# Editing a nanobody against an HxlR family regulator

The target was a DNA-binding HxlR family transcriptional regulator from Bacillales, possibly a single domain of it.

Target sequence: MSDQLHPGYEPESPCHYRRALEVVSSKWTVLVFYELEKGSKRYSELRKQIEGVTKKMLTQTLRQLERDGLVRRTVYPTVPPTVDYALTPLGLTLIEPMRMLHRWTEAHYDSVLQSRRAYDNEPAPEDAAEPDLAAEPD

Starting nanobody, numbered sequentially along the chain: EVQLVESGGGLVQPGGSLTLSCAASGSDISGATLAWYRQAPGKKRELVAGIDHVGDTAYADSVKGRFTISRDNAKNSVYLQMNSLRAEDTAVYYCAVYGVSDSSEAHWGQGTLVTVSS

This is the structural model for those sequences.
């Protein structure tokens, strides 16, 4: 899809597809989903299992997923109260689409990298007076 | 700790109906998210239906309108009513439960075979 470098998107675009892509575009969303596919987790368990995530990033991610109805925060009436995060039934339906993309990258991303290297090593195309591309050897 | 036992699988004709049951023991599942998955030979395991503790449900597109997930917390059980069965519904059906204990792992049953054949 050509990037709308200019503002916004076409008004006729399906908003629900764009929103789904925004949900799965975050590294932290993907990692949270994979952890919660294993079972419900406490915040501290997610924090421990997801390398490199800050408290701010994890909290923002969980809030967005809860807002979208993909994750549910549940307080159980234990002593003291137990708080868990879990995928909702809707969230569970998103796992397979995410796996399909993951499998594609496992199978094909080397080809993408090869294409990028070939492109970056070619002289700039017709629109460019950009010596940088020709002058930046890999 | 929690153990899940599926039952109700069997051989059924196309167009027929079958009810799967999953009984949990060892932990109360009333606060849990429950799901049915299936795996046909040579295929990956796929979500069929899910239901959470507040009663929200979701279904795979291939089963919408034909299958209904339900729960009975008093019996610590989850059910899958399967109507208008087709040959492509043939699979081993698994019950899964999320959030039943301090364990961070989902719990799975051993599966029950459903065969839809003329």
């Amino acid at each position: 899809m050509s990037d709308q470098l200019h503002p916004g998107y076409e008004p006729e675009s399906p908003c629900h597809y764009r929103r789904a892509l925004e949900v799965v575009s975050s590294k932290w969303t993907v990692l949270v989903f994979y952890e919660l596919e294993k079972g419900s987790k406490r915040y501290s368990e997610l924090r421990k299992q997801i390398e490199g995530v800050t408290k701010k990033m994890l909290t923002q991610t969980l809030r967005q997923l809860e807002r979208d109805g993909l994750v549910r925060r549940t307080v159980y009436p234990t002593v003291p109260p137990t708080v868990d995060y879990a995928l909702t039934p809707l969230g569970l339906t998103l796992i397979e689409p995410m796996r399909m993309l993951h499998r594609w990258t496992e199978a094909h991303y080397d080809s993408v990298l090869q294409s990028r290297r070939a492109y970056d090593n070619e002289p700039a195309p017709e629109d460019a007076a950009e010596p940088d591309l020709a002058a930046e050897p890999d | 700790e929690v153990q899940l036992v599926e039952s109700g699988g069997g051989l059924v004709q196309p167009g027929g109906s079958l009810t799967l049951s999953c009984a949990a023991s060892g932990s109360d599942i009333s606060g849990a998210t429950l799901a049915w998955y299936r795996q046909a030979p040579g295929k990956k395991r796929e979500l069929v239906a899910g239901i959470d503790h507040v009663g929200d449900t979701a279904y795979a597109d291939s089963v919408k309108g034909r299958f209904t997930i339900s729960r009975d917390n008093a019996k610590n059980s989850v059910y899958l009513q399967m109507n208008s069965l087709r040959a492509e519904d043939t699979a081993v059906y698994y019950c899964a439960v999320y959030g039943v204990s301090d364990s961070s792992e989902a719990h799975w049953g051993q599966g029950t075979l459903v065969t839809v054949s003329s």

All structures and binding effects described here were computed, not measured in a laboratory.

## A106V

The first design carried A106V, and predicted affinity for the target improved. In the binder's CDR3 loop, Ala106 had formed a backbone-to-backbone hydrogen bond with target Lys38. Valine kept that bond and also rested against the lysine, suggesting that its branched side chain filled space alanine could not reach. The edit was carried forward.

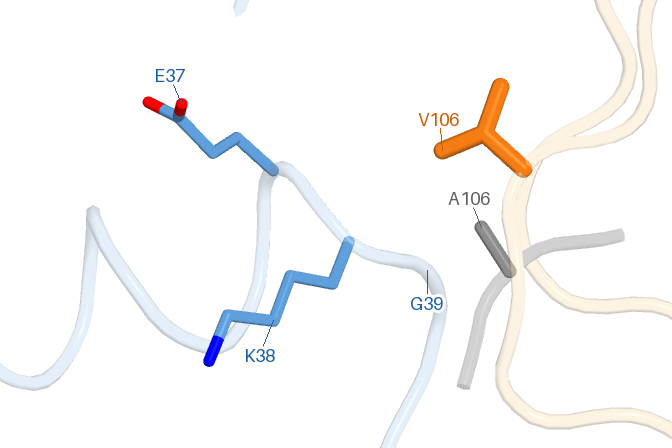
A106V beside target Glu37, Lys38 and Gly39, with the old side chain in gray, the new one in orange and target residues in blue. The close-ups each come from a single predicted structure, whose polar contacts are dashed; the discussion ignores those that don't recur across predictions.

## V106Y

With V106Y on the binder, computed affinity fell sharply relative to the best design so far. Valine had fitted against target Lys38, whereas the tyrosine variant could not be placed reliably on the target. The aromatic ring may have been too bulky for this spot, and Val106 stayed.

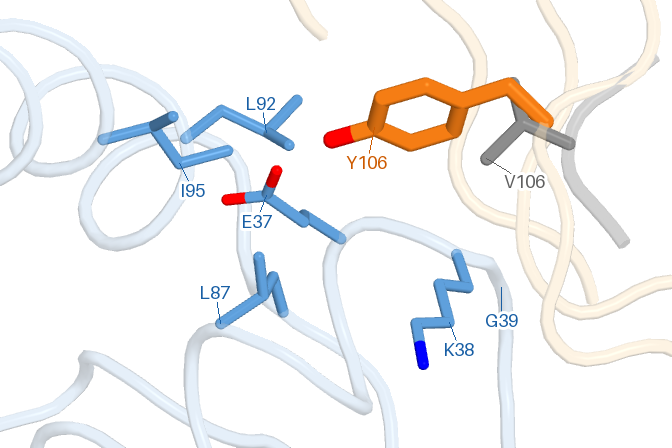
V106Y laid onto the earlier design's pose, near target Glu37, Lys38, Leu92 and Ile95.

## A32S

The A32S variant was predicted to bind far more tightly than the best design so far. Neither alanine nor serine at this CDR1 position made a lasting contact with the target, so the contacts did not explain the gain. The added hydroxyl might have helped set the loop's shape. Ser32 was kept alongside Val106.

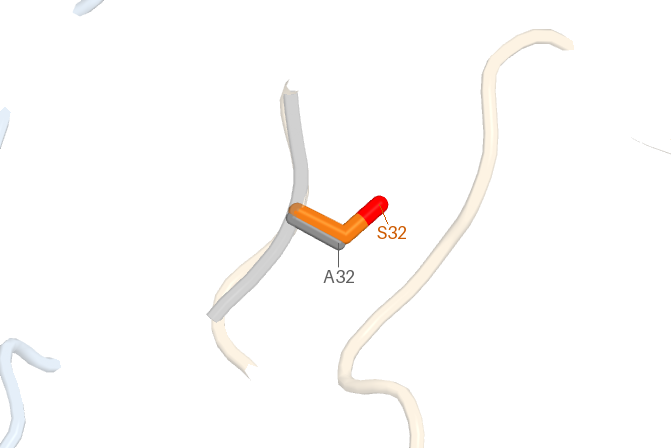
A32S, with no target residue close enough to be drawn.

## V54R

For V54R, modelled affinity was much lower than that of the best design so far. Val54, in the binder's CDR2, had leaned on target Arg72, and the variant had no dependable binding pose. Bringing another positive charge toward Arg72 may have been costly in this version of the binder, though no reliable structure supported that idea. The edit was dropped.

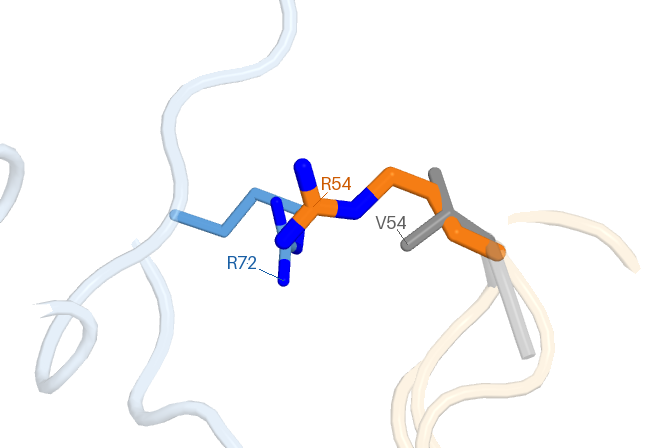
V54R laid onto the earlier design's pose, beside target Arg72.

## Y98K

Next came Y98K, which greatly diminished predicted binding. Tyr98 in CDR3 had lain against target Glu37 and Leu92 while its backbone bonded to that of target Ser40. No convincing complex emerged with lysine, whose flexible, charged side chain was probably a poor substitute for a broad ring next to leucine. Tyr98 remained.

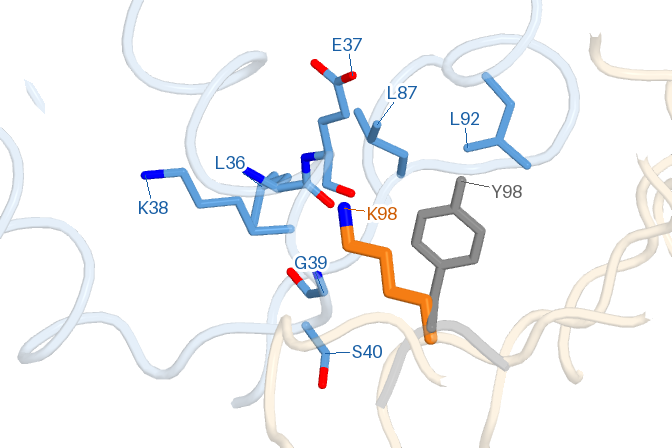
Y98K laid onto the earlier design's pose, near target Glu37, Ser40 and Leu92.

## L34A

L34A was tried, and computed affinity worsened substantially. Leu34 in CDR1 had no persistent target contact, yet shortening it left the binder's placement uncertain. This position usually points into a nanobody's core, so alanine may have removed support from beneath the loops. The leucine was retained.

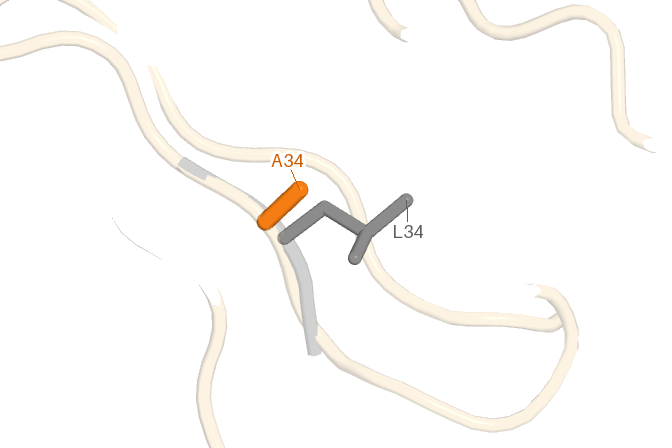
L34A, with no target residue near enough to appear.

## G99Y

Putting G99Y on the binder sharply decreased predicted affinity relative to the best design so far. Gly99 in CDR3 had only grazed target Ser40, and the variant yielded no trustworthy pose. Tyrosine may have crowded the site or disfavored a backbone shape open to glycine. Gly99 stayed.

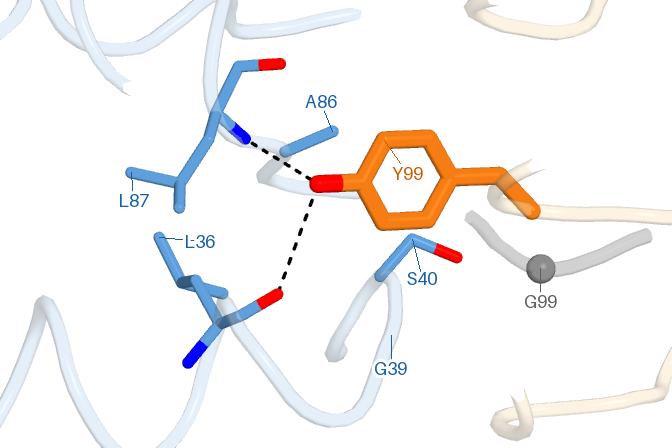
G99Y near target Leu36, Gly39, Ser40, Ala86 and Leu87.

## E105Y

The E105Y variant was expected to bind far more weakly than the best design so far. Glu105 in CDR3 had brushed target Lys38 and Gly39, while tyrosine brushed only Lys38. Next door, binder Ser104 lost its backbone hydrogen bond to target Ser40. The ring may therefore have done its damage by shifting the neighboring backbone, and the edit was discarded.

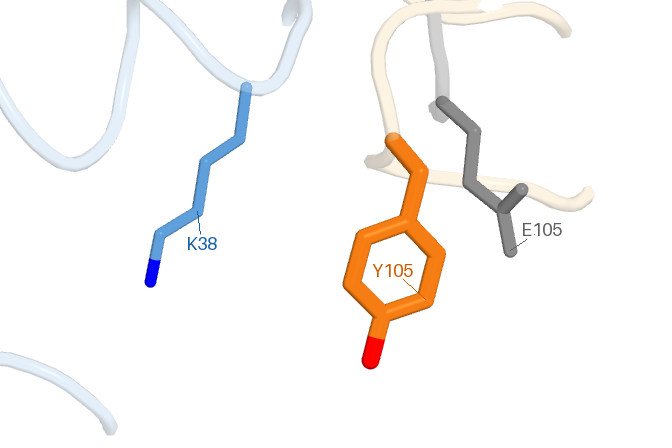
E105Y beside target Lys38.

## V54R/V100T/S101P/S104R

For V54R/V100T/S101P/S104R, predicted affinity was higher than that of the best design so far.

The contacts changed most at position 104 in CDR3. Arginine preserved serine's backbone bond to target Ser40, stretched along target Ser40, Lys41, Arg42 and Asp84, and formed salt bridges with target Glu45 and Asp84. Those acidic partners plausibly offset the like charge of Arg42. In the same binder loop, Pro101 settled against target Tyr76, where Ser101 had only skimmed target Arg42. Proline rings often sit well on aromatic faces. Binder Thr100, like the valine before it, made no stable contact.

In CDR2, Arg54 lay against target Arg72 as valine had, despite their shared charge. V54R had fared badly alone, so its effect apparently depended on the rest of the binder. No single edit could be credited with the gain, and all four were carried forward.

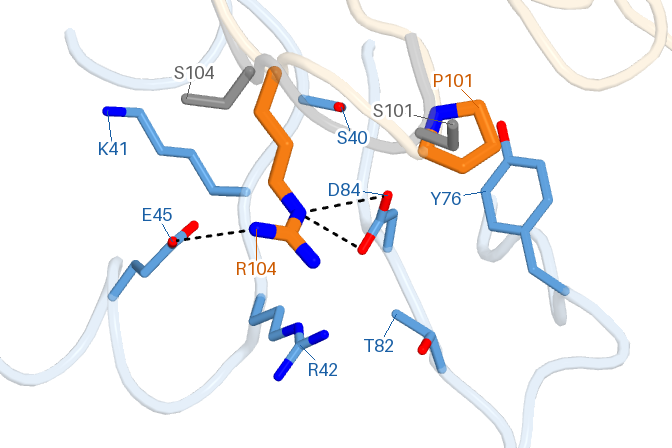
S104R and S101P with target residues including Ser40, Arg42, Glu45, Tyr76 and Asp84.

## R54A/D56E/A58L/E105G

This design combined R54A/D56E/A58L/E105G, and modelled binding was greatly diminished. In CDR2, Arg54 had contacted target Arg72, Asp56 had formed a salt bridge with it, and Ala58 had sat against target Pro89. Binder Glu105 had made only light contacts. The variant could not be positioned with confidence. A longer acid, a bulkier leucine or a looser CDR3 might each have disturbed the fit, but the effects could not be separated. None of the edits was kept.

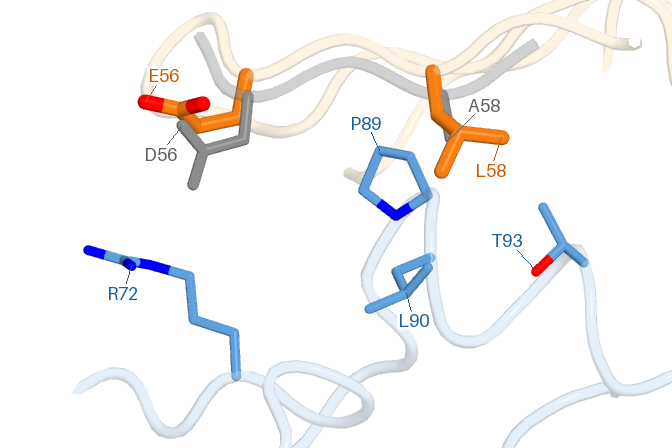
A58L and D56E near target Arg72, Pro89, Leu90 and Thr93.

## E105N

E105N followed, and predicted affinity held about steady. Asparagine lightly touched target Lys38 and Gly39, just as glutamate had, suggesting that the binder did not need a negative charge here. With no clear gain, the best design so far kept Glu105.

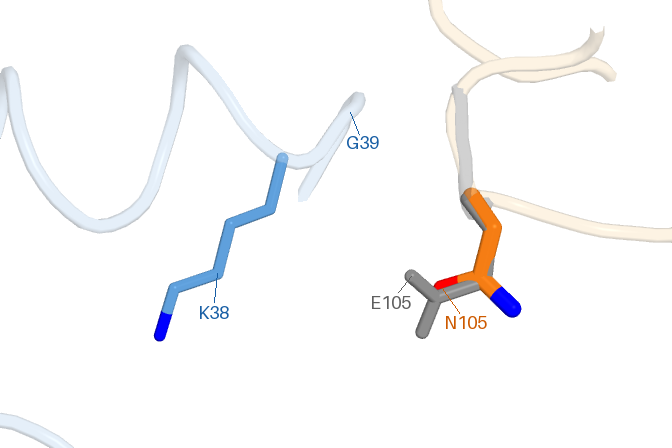
E105N beside target Lys38 and Gly39.

## Y98R

With Y98R on the binder, computed affinity decreased relative to the best design so far. Arginine still lay against target Leu92 and made hydrogen bonds to the backbone of target Leu36 and Glu37. However, tyrosine's packing against Glu37 and its backbone bond to target Ser40 were gone, as was a hydrogen bond from the backbone of binder Gly31 to target Thr74. The new bonds apparently did not repay those losses, and Tyr98 stayed.

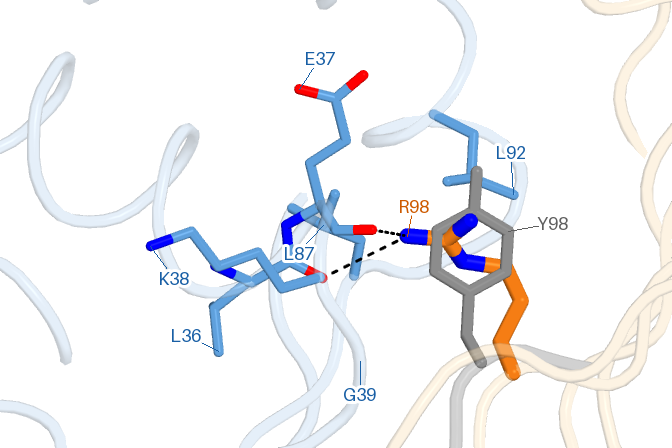
Y98R near target residues including Leu36, Glu37 and Leu92.

## V106Y on the updated binder

The V106Y variant was predicted to bind far less tightly than the best design so far. Valine had still held its backbone bond and close fit with target Lys38, and tyrosine again gave no reliable complex. The repeat supported the inference that room here was limited. Val106 remained.

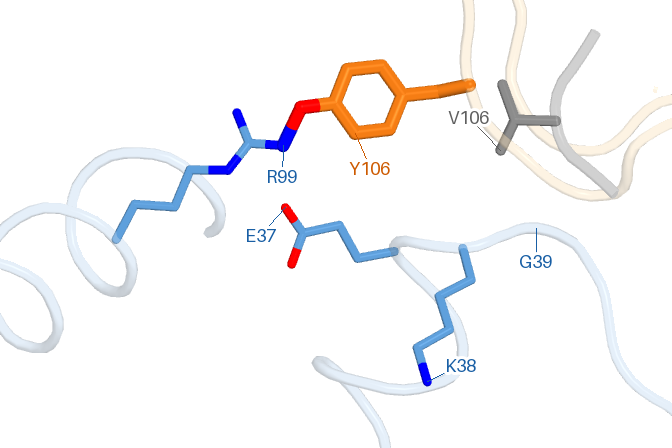
V106Y near target Glu37, Lys38, Gly39 and Arg99.

## T57W

For T57W, modelled affinity was similar to that of the best design so far. Threonine and tryptophan both made only glancing contact with target Pro89, so this CDR2 side chain probably pointed mostly away from the interface. The edit was not adopted.

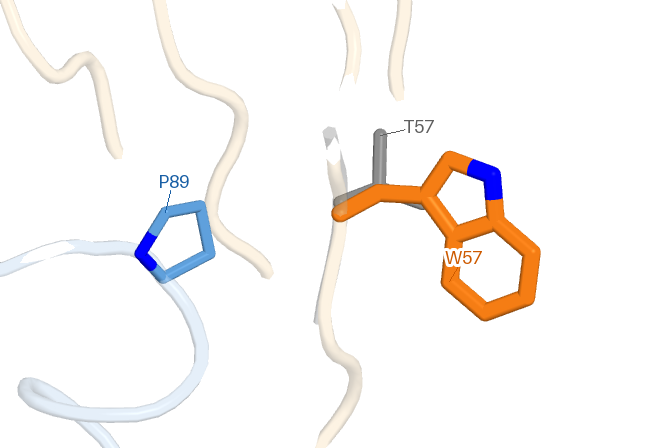
T57W beside target Pro89.

## D52N/A58L/P101G/E105D

Here the edits were D52N/A58L/P101G/E105D, and predicted binding was much diminished. Binder Asp52 had formed a salt bridge with target Arg72 and, like binder Ala58, had rested on target Pro89. In CDR3, Pro101 had met target Tyr76, while Glu105 made only faint contacts. No dependable pose was found for the variant. Losing the aspartate's charge or the proline's ring could have mattered, as could leucine's bulk, but none was tested alone. The set was rejected.

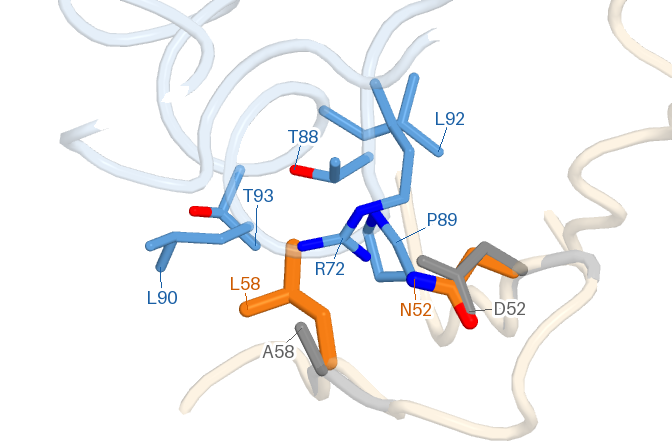
D52N and A58L laid onto the earlier design's pose, near target Arg72, Pro89 and Leu92.

## The final design

The best design overall carried A32S/V54R/V100T/S101P/S104R/A106V. It was predicted to bind far better than the starting nanobody, although confidence in its modelled interface was only moderate.

Final sequence: EVQLVESGGGLVQPGGSLTLSCAASGSDISGSTLAWYRQAPGKKRELVAGIDHRGDTAYADSVKGRFTISRDNAKNSVYLQMNSLRAEDTAVYYCAVYGTPDSREVHWGQGTLVTVSS

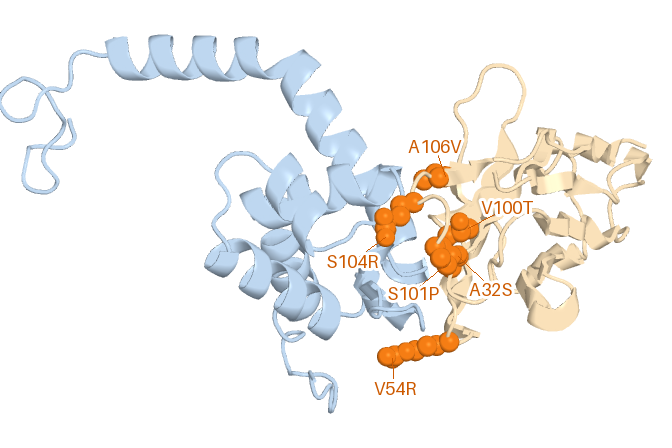
The whole final complex, with the target in pale blue, the binder in pale orange and side chains that differ from the start as orange spheres.

## What this target wants from a binder

The predictions favored a CDR3 whose backbone paired with the target loop from Lys38 to Ser40, through binder positions 98, 104 and 106. Tyrosine suited position 98, against target Glu37 and Leu92, and compact, hydrophobic valine suited 106. Arg104, reaching target Glu45 and Asp84, and Pro101, against target Tyr76, were favored as part of a group.

Elsewhere, the best model placed acidic binder Asp52 and Asp56 at target Arg72, small binder Ala58 on target Pro89, and framework Leu47 on target Leu92 and Thr93. In CDR1, Ser32 and Leu34 were strongly preferred to alanine despite making no steady target contact.

The predictions argued against tyrosine at binder positions 99, 105 and 106, lysine or arginine at 98, and Arg54 introduced alone. Both combinations that altered a CDR2 aspartate and enlarged Ala58 also fared badly, though the responsible edits were not isolated.